Antibody Fv designs against 3-dehydroquinate dehydratase from Enterobacterales

Target sequence: MRMPAGVKVIMSNHDFHKTPAQEDIIYRLRRMQDLGADLPKIAVMPQSPQDVLTLLAATLTMKEKYATRPLITMSMANPWR

Starting Fv, numbered sequentially along each chain: VH: QVQLVQSGAEVKKPGSSVKVSCKASGGSFSNRLISWVRQAPGQGLEWMGWIFPKNGVTNYAQKFQGRVIITADESSNTAYMELNSLKSEDTAVYYCAKLIFPGVRVPGDDEDEDIDIWGQGTMVTVSS VL: DIVLTQTPLSLPVSLGDQASISCRSSQSYVDFDGNSSLHWYLQKPGQSPKLLIYKASNRYSGVPDRFSGSGSGTDFTLKISRVEAEDLGVYFCSQSDGDLAVTFGAGTKLELK

The predicted pose of the binder on its target:
Amino acid sequence: MRMPAGVKVIMSNHDFHKTPAQEDIIYRLRRMQDLGADLPKIAVMPQSPQDVLTLLAATLTMKEKYATRPLITMSMANPWR
Amino acid sequence: QVQLVQSGAEVKKPGSSVKVSCKASGGSFSNRLISWVRQAPGQGLEWMGWIFPKNGVTNYAQKFQGRVIITADESSNTAYMELNSLKSEDTAVYYCAKLIFPGVRVPGDDEDEDIDIWGQGTMVTVSS
Amino acid sequence: DIVLTQTPLSLPVSLGDQASISCRSSQSYVDFDGNSSLHWYLQKPGQSPKLLIYKASNRYSGVPDRFSGSGSGTDFTLKISRVEAEDLGVYFCSQSDGDLAVTFGAGTKLELK
Repeated sequence: MRMPAGVKVIMSNHDFHKTPAQEDIIYRLRRMQDLGADLPKIAVMPQSPQDVLTLLAATLTMKEKYATRPLITMSMANPWR
Repeated sequence: QVQLVQSGAEVKKPGSSVKVSCKASGGSFSNRLISWVRQAPGQGLEWMGWIFPKNGVTNYAQKFQGRVIITADESSNTAYMELNSLKSEDTAVYYCAKLIFPGVRVPGDDEDEDIDIWGQGTMVTVSS
Repeated sequence: DIVLTQTPLSLPVSLGDQASISCRSSQSYVDFDGNSSLHWYLQKPGQSPKLLIYKASNRYSGVPDRFSGSGSGTDFTLKISRVEAEDLGVYFCSQSDGDLAVTFGAGTKLELK
């Protein structure tokens, strides 16, 4: 399917209860990219400070190895508080 | 059959604040995004924000950022919307609602349910 | 910000007419499985909005089959095959963006000629 010029396809996945494993985060972002999203986004809920590090590591790997467009990764809370 | 029941009508003076409550009955709302939507007389619908009561995560419409505070008390199954620094243009019916958000994952399910529920609305009148 | 443009803003009809309402979004917003976030509501005087169509084309429980939704991407249409008196009121489309912020269209008043 073709969109009119200047129209972006924004694709999102939100998890309000947990942070998936690093490889699952990368899988979801790659799937959105492969499905034609102009802006893949994932937002996840940390249950520990380690979950924030997991998301950051997934983001770095995605950006360095696989990403061909901008992406958004978000940890929805601050577990250090 | 979850129902959302809101607090009664309020009359407020400019510069004051209002806090409207929204109680879920017939089930829990803690694993659902609860939105607040207002409608000025004769006007359209205006989304104000939502809360995920289980963990307190919120999102506010930019227009209301800094004036609106949405909270929830999971133990009483009640959400609240507080709007500060009231002006006459804030006169409206305020609704709480569970809206359908595709692609949201919540506890106990792989995805949030495709259920749409609106409270009865709360008239807030701001006048001198 | 999403811009949702509804047309027409007023739609005079006779009972039994077919009615068609358009909603156009500035961007395409879908979930991980390709589901649209575009929904259609009817609001009758003195009532809360009632959902008619969700995710562009799915009829909500209890909604008569004379209501149908279609479209994808940025262009969406609600159709009523044969307008009945109970269908009169204001129709709104809504859409959520990538941060799950919601926008409503300005509304279309379906009214008798």

All structures here are computer models, and the binding effects are predicted from them rather than measured.

1. Light-chain Y29A makes predicted binding weaker than in the starting design, which is the first reference and stays so. Tyr29, in CDR-L1, rests against target Ile10, whereas the alanine mutant cannot be placed reliably. A methyl group probably covers too little of that hydrophobic side chain.

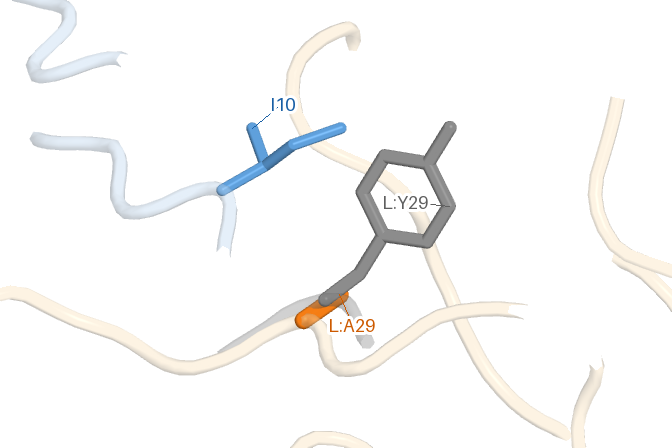
Light-chain Y29A beside target Ile10, with the old side chain gray, the new one orange and target residues blue, as in all close-ups. These views use one predicted model apiece and draw its polar contacts as dashes; the text counts only contacts that most of the models share.

2. Benchmarked against the reference, light-chain S28Q+D99E ranks lower for predicted binding. In CDR-L1, Gln28 keeps serine's backbone hydrogen bonds to target Lys8 and Ile10 and also reaches Met3. In CDR-L3, Asp99 forms a salt bridge with target Lys41, which the longer Glu99 only grazes. Losing that bridge may matter, but the substitutions are not tested separately.

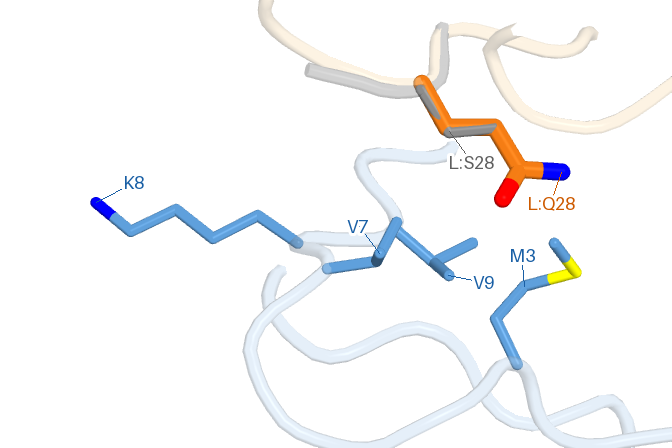
Light-chain S28Q with target Met3, Val7, Lys8 and Val9.

3. Introducing heavy-chain L33K+F52S is expected to lower binding sharply. Leu33 in CDR-H1 and Phe52 in CDR-H2 both lie against target Phe16, and the mutant has no dependable modelled arrangement. A charged lysine and a small polar serine are plausibly poor partners for that ring, though their individual effects are unknown.

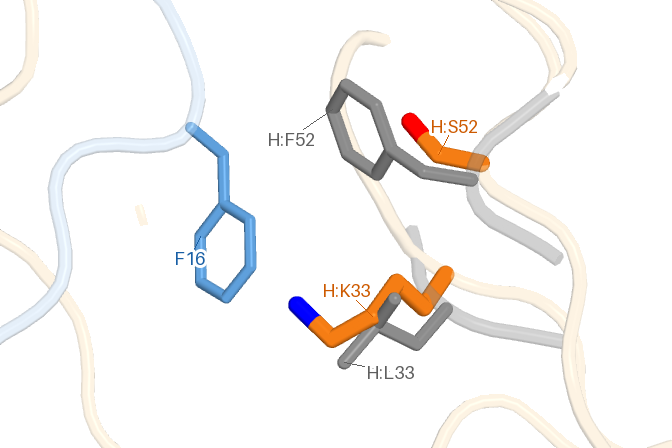
Heavy-chain L33K+F52S with target Phe16.

4. With heavy-chain V57W in place, the Fv is predicted to bind better. Val57, in CDR-H2, only brushes target Phe16, Met45 and Met76, while tryptophan settles against Phe16 and Met76. Its broad ring probably buries hydrophobic surface that valine is too short to cover. Light-chain Gln27 also gains contact with target Lys8. This mutant becomes the reference.

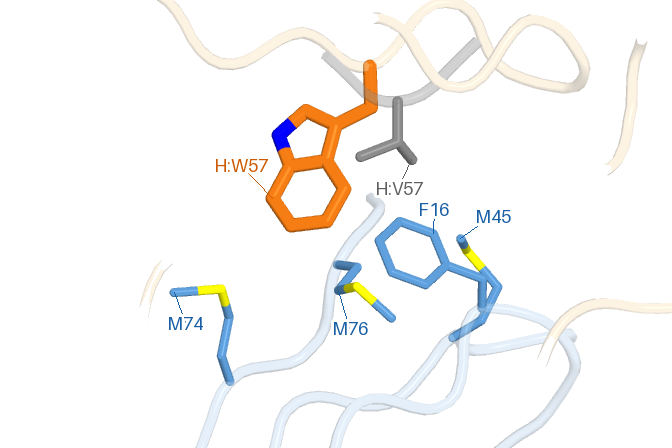
Heavy-chain V57W with target Phe16, Met45, Met74 and Met76.

5. Light-chain L100Y is predicted to be strongly affinity-reducing. Leu100, in CDR-L3, sits against target His14 and Phe16; with tyrosine, the model reaches no convincing placement. The longer, rigid side chain may not fit the space that leucine occupies. The reference keeps Leu100.

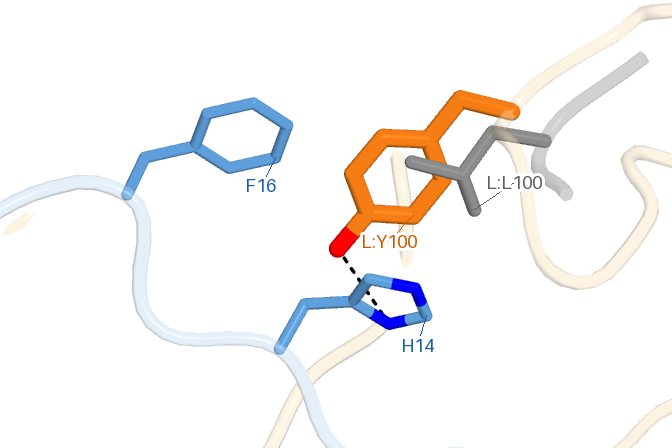
Light-chain L100Y with target His14 and Phe16.

6. Light-chain S28Y makes modelled binding weaker. Tyrosine adds contact with target Met1 and Met3, and light-chain Tyr29 gains a hydrogen bond to target Ser12. However, the backbone bond from position 28 to target Lys8 disappears, as do the contacts of light-chain Gln27 with that lysine. The ring seems to disturb the loop's pairing with the target strand, at a cost the new contacts do not repay.

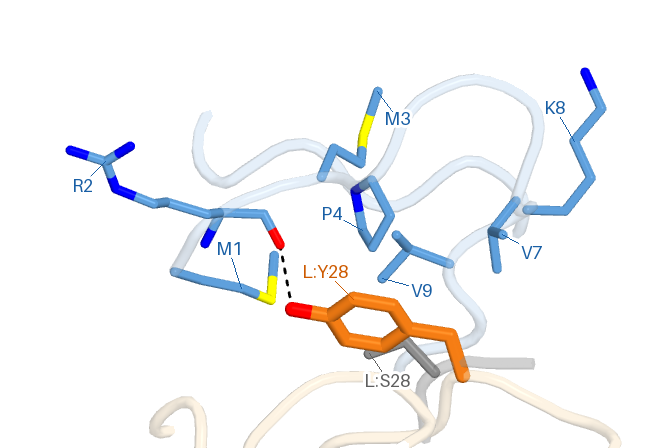
Light-chain S28Y with target Met1, Met3, Val7, Lys8 and Val9.

7. Compared with the reference, heavy-chain L33Y + light-chain Q27N ranks lower for predicted binding. Tyr33 keeps contact with target Phe16 and adds Met76, but heavy-chain Trp50, Phe52 and Trp57 all lose Phe16. The shorter Asn27 holds target Lys8 but no longer reaches Ile10. Light-chain Asp97 gains a salt bridge to target Lys41. Disrupted packing around Phe16 may outweigh the gains, although neither substitution is isolated.

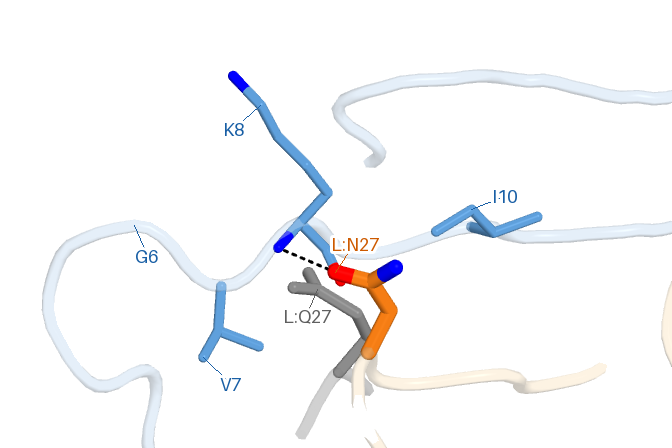
Light-chain Q27N with target Gly6, Val7, Lys8 and Ile10.

8. Introducing heavy-chain V104N is predicted to lower binding. Like valine, this CDR-H3 asparagine touches target Phe16. Heavy-chain Trp50 loses that ring, however, and neighboring Arg105 loses its backbone bond to target Phe16 and its packing against Asp15. A polar amide probably suits this hydrophobic cluster less well, despite a new contact between heavy-chain Asn31 and target His17.

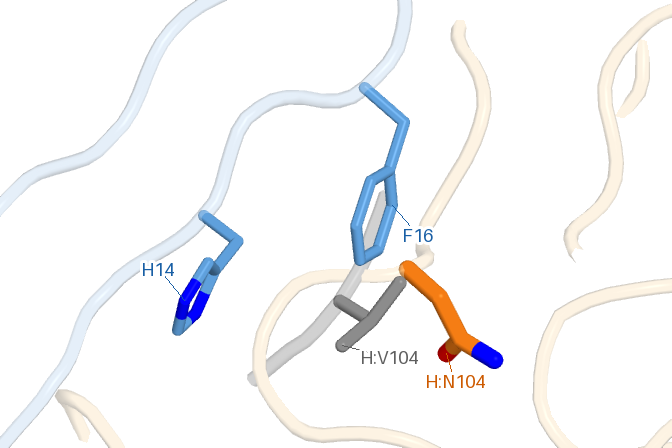
Heavy-chain V104N with target His14 and Phe16.

9. With light-chain V30L+G98D, the Fv is expected to bind better. Leu30, in CDR-L1, preserves valine's backbone bonds to target Ile10 and Ser12 and its contact with Met11. Asp98, in CDR-L3, keeps glycine's backbone bonds to target His14 and Lys41, while its side chain meets Ile10 and forms a salt bridge with Lys41. Light-chain Gln27 loses some packing. The added charge pair is a plausible source of the gain, but the credit cannot be divided. Both substitutions enter the reference.

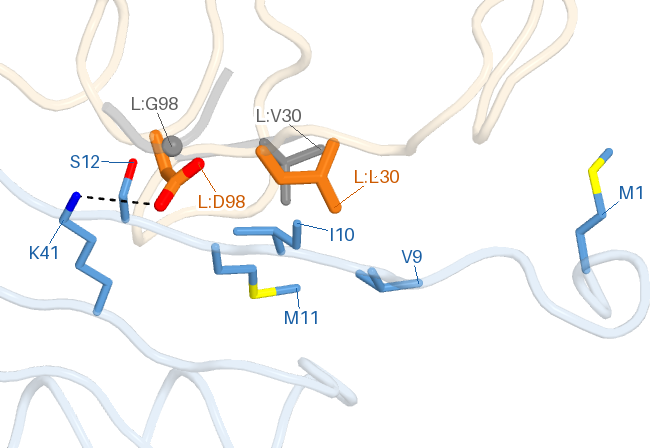
Light-chain V30L+G98D with target Val9, Ile10, Met11, Ser12 and Lys41.

10. Light-chain Y29F is computed to be affinity-reducing. Phenylalanine lies against target Ile10 just as tyrosine does. The hydroxyl is the only chemical difference, and the contacts do not explain why its removal matters.

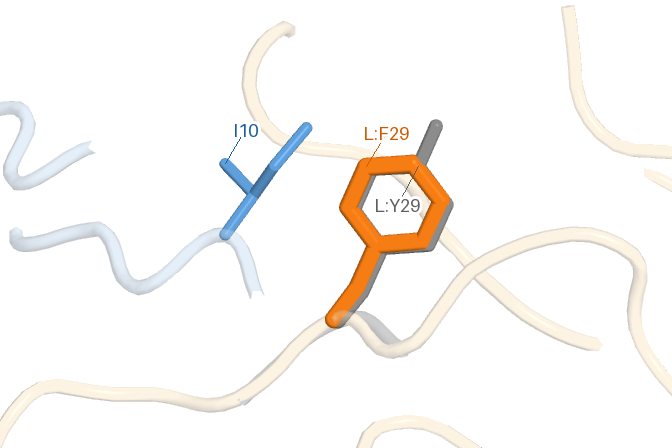
Light-chain Y29F with target Ile10.

11. Light-chain Y29L makes predicted binding much weaker. Tyrosine's contact with target Ile10 gives way to a model too uncertain to interpret. Hydrophobic character alone appears insufficient here, perhaps because a branched side chain cannot reproduce the shape of tyrosine.

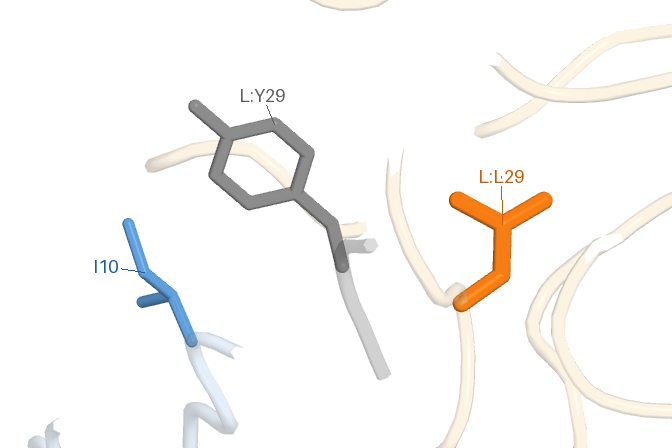
Light-chain Y29L with target Ile10.

12. Set against the reference, light-chain Y29W ranks far lower for predicted binding. Tryptophan retains contact with target Ile10 and adds a hydrogen bond to Ser12. Light-chain Gln27 and Ser28 gain some packing, but Ser28 loses its backbone bond to target Lys8. The larger ring may push the loop out of alignment with the strand.

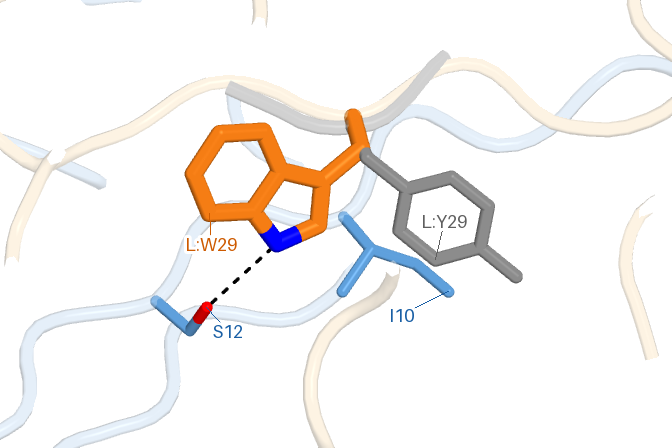
Light-chain Y29W with target Ile10 and Ser12.

13. Introducing light-chain F32L is predicted to raise binding. In CDR-L1, leucine keeps phenylalanine's contacts with target Asn13 and the helix residues Arg28, Arg31 and Met32, while giving up Tyr27 and a backbone bond to Ser12. Elsewhere, heavy-chain Gly103 gains a backbone hydrogen bond to target Asn13, and light-chain Gln27 regains packing against target Lys8. The smaller side chain may let both chains seat more comfortably. This mutant becomes the reference.

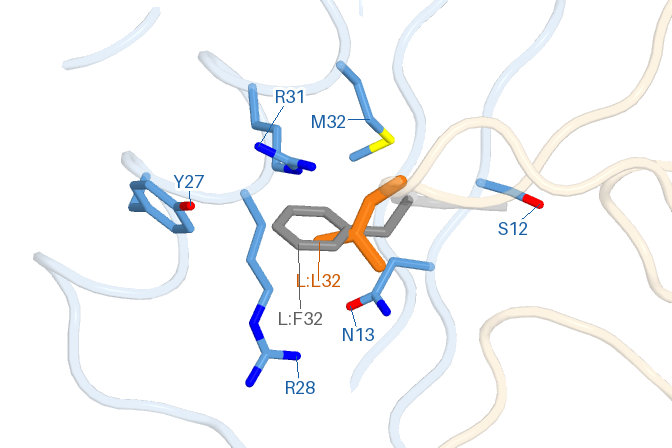
Light-chain F32L with target Ser12, Asn13, Tyr27, Arg28, Arg31 and Met32.

14. With light-chain D98Q in place, the Fv is expected to bind worse. Glutamine keeps the backbone bonds and still touches target Ile10 and Lys41, but being neutral it cannot form the salt bridge. Heavy-chain Gly103 also loses its bond to target Asn13, and light-chain Leu32 loses target Met32. This supports a role for the negative charge, so Asp98 stays.

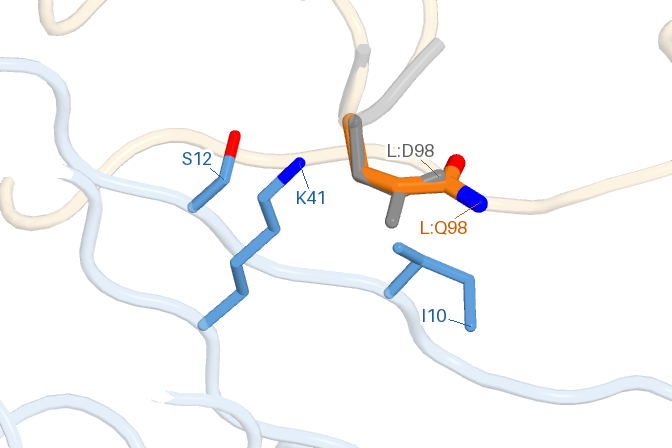
Light-chain D98Q with target Ile10, Ser12 and Lys41.

15. Light-chain L30I is modelled as affinity-reducing. Isoleucine keeps the backbone pairing and target Met11, but touches Val9 instead of Met1, which leucine reaches in the current reference. The salt bridge from light-chain Asp33 to target Arg31 is lost, as is the bond from heavy-chain Gly103 to target Asn13. Branching next to the backbone, which the starting valine shares, may suit this site less well.

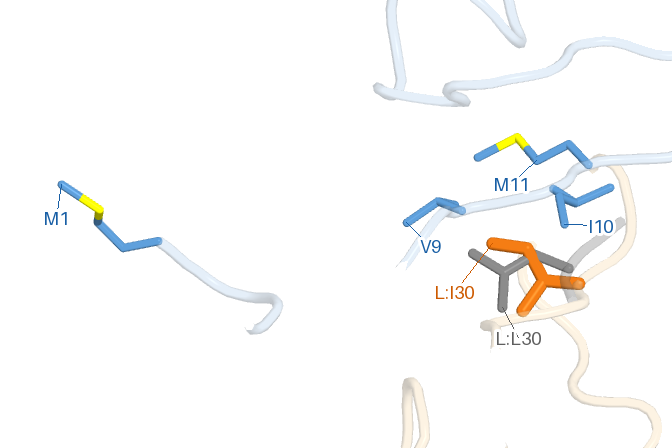
Light-chain L30I with target Met1, Val9, Ile10 and Met11.

16. Light-chain Y29D makes computed binding weaker. Aspartate hardly reaches target Ile10, and light-chain Gln27 loses both its hydrogen bond and its packing with target Lys8. A short, charged side chain is probably a poor cover for isoleucine. The reference keeps Tyr29.

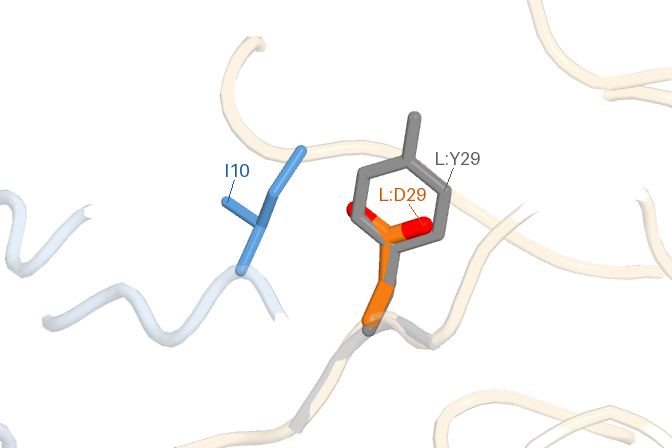
Light-chain Y29D with target Ile10.

17. Relative to the reference, heavy-chain L33G + light-chain D33N ranks far lower for predicted binding. Glycine gives up leucine's contact with target Phe16, and asparagine reduces the CDR-L1 salt bridge with target Arg31 to a hydrogen bond. Heavy-chain Gly103 loses its bonds to target Asn13 and His14, and heavy-chain Val104 leaves Phe16. New heavy-chain contacts with target Phe16 and His17 apparently do not compensate. Either substitution, or both, could be responsible.

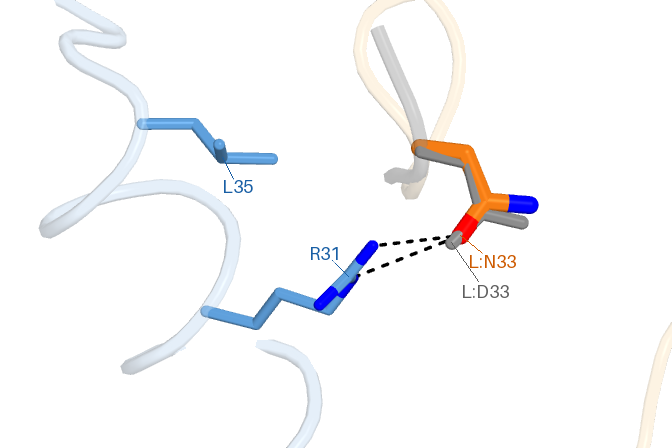
Light-chain D33N with target Arg31 and Leu35.

18. Introducing light-chain S28H is expected to lower binding. Histidine reaches target Met3, and light-chain Tyr29 gains a hydrogen bond to target Ser12, but positions 27 and 28 both lose their bonds to target Lys8. The resemblance to S28Y suggests that a ring here unsettles this end of the strand pairing. The reference is unchanged.

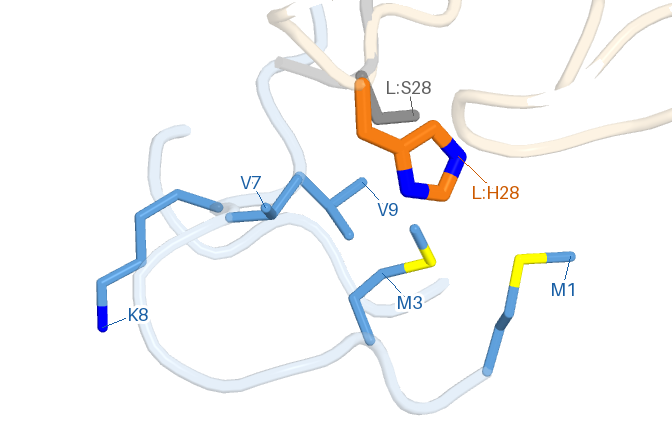
Light-chain S28H with target Met1, Met3, Val7, Lys8 and Val9.

The best design overall is mutant 13, which carries heavy-chain V57W and light-chain V30L+F32L+G98D. Its interface is modelled with confidence, and it is predicted to bind far better than the starting Fv.

Final sequence: VH: QVQLVQSGAEVKKPGSSVKVSCKASGGSFSNRLISWVRQAPGQGLEWMGWIFPKNGWTNYAQKFQGRVIITADESSNTAYMELNSLKSEDTAVYYCAKLIFPGVRVPGDDEDEDIDIWGQGTMVTVSS VL: DIVLTQTPLSLPVSLGDQASISCRSSQSYLDLDGNSSLHWYLQKPGQSPKLLIYKASNRYSGVPDRFSGSGSGTDFTLKISRVEAEDLGVYFCSQSDDDLAVTFGAGTKLELK

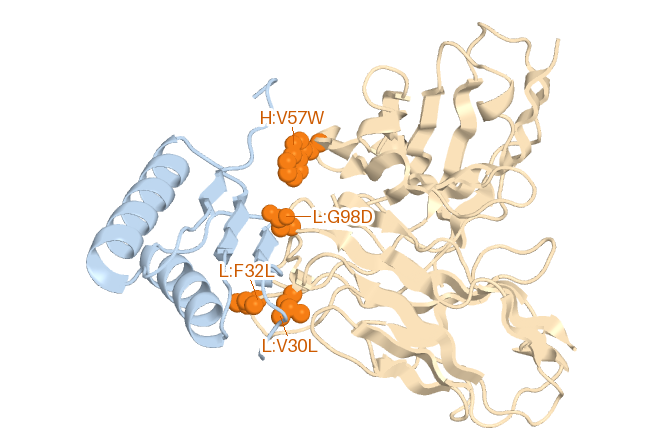
The whole final complex, with the target pale blue, the Fv pale orange and side chains that differ from the start shown as orange spheres.

The predictions favor a hydrophobic enclosure around target Phe16, built from heavy-chain Leu33, Trp50, Phe52, Trp57 and Val104 and light-chain Leu100. A large aromatic suits heavy-chain position 57, where it also reaches target Met76. Beside this cluster, heavy-chain Gly103 and Arg105 make backbone bonds along target Asn13 to Phe16.

They also favor intact backbone pairing between CDR-L1 and the target strand from Lys8 to Ser12. In the light chain, the preferred residues are a small serine at 28, tyrosine specifically at 29, leucine over isoleucine at 30, and leucine over phenylalanine at 32, against the target helix. Light-chain aspartates at 98 and 99 pair with target Lys41, and the one at 33 with target Arg31; only the charge at 98 is tested alone.

The changes to avoid, on these predictions, are polar or truncated side chains around target Phe16, tyrosine at light-chain 100, bulky residues at light-chain 28, any of the tested replacements for light-chain Tyr29, and loss of the salt bridges. Extra side-chain contact is not enough by itself, and is generally disfavored when it costs the backbone bonds to target Lys8.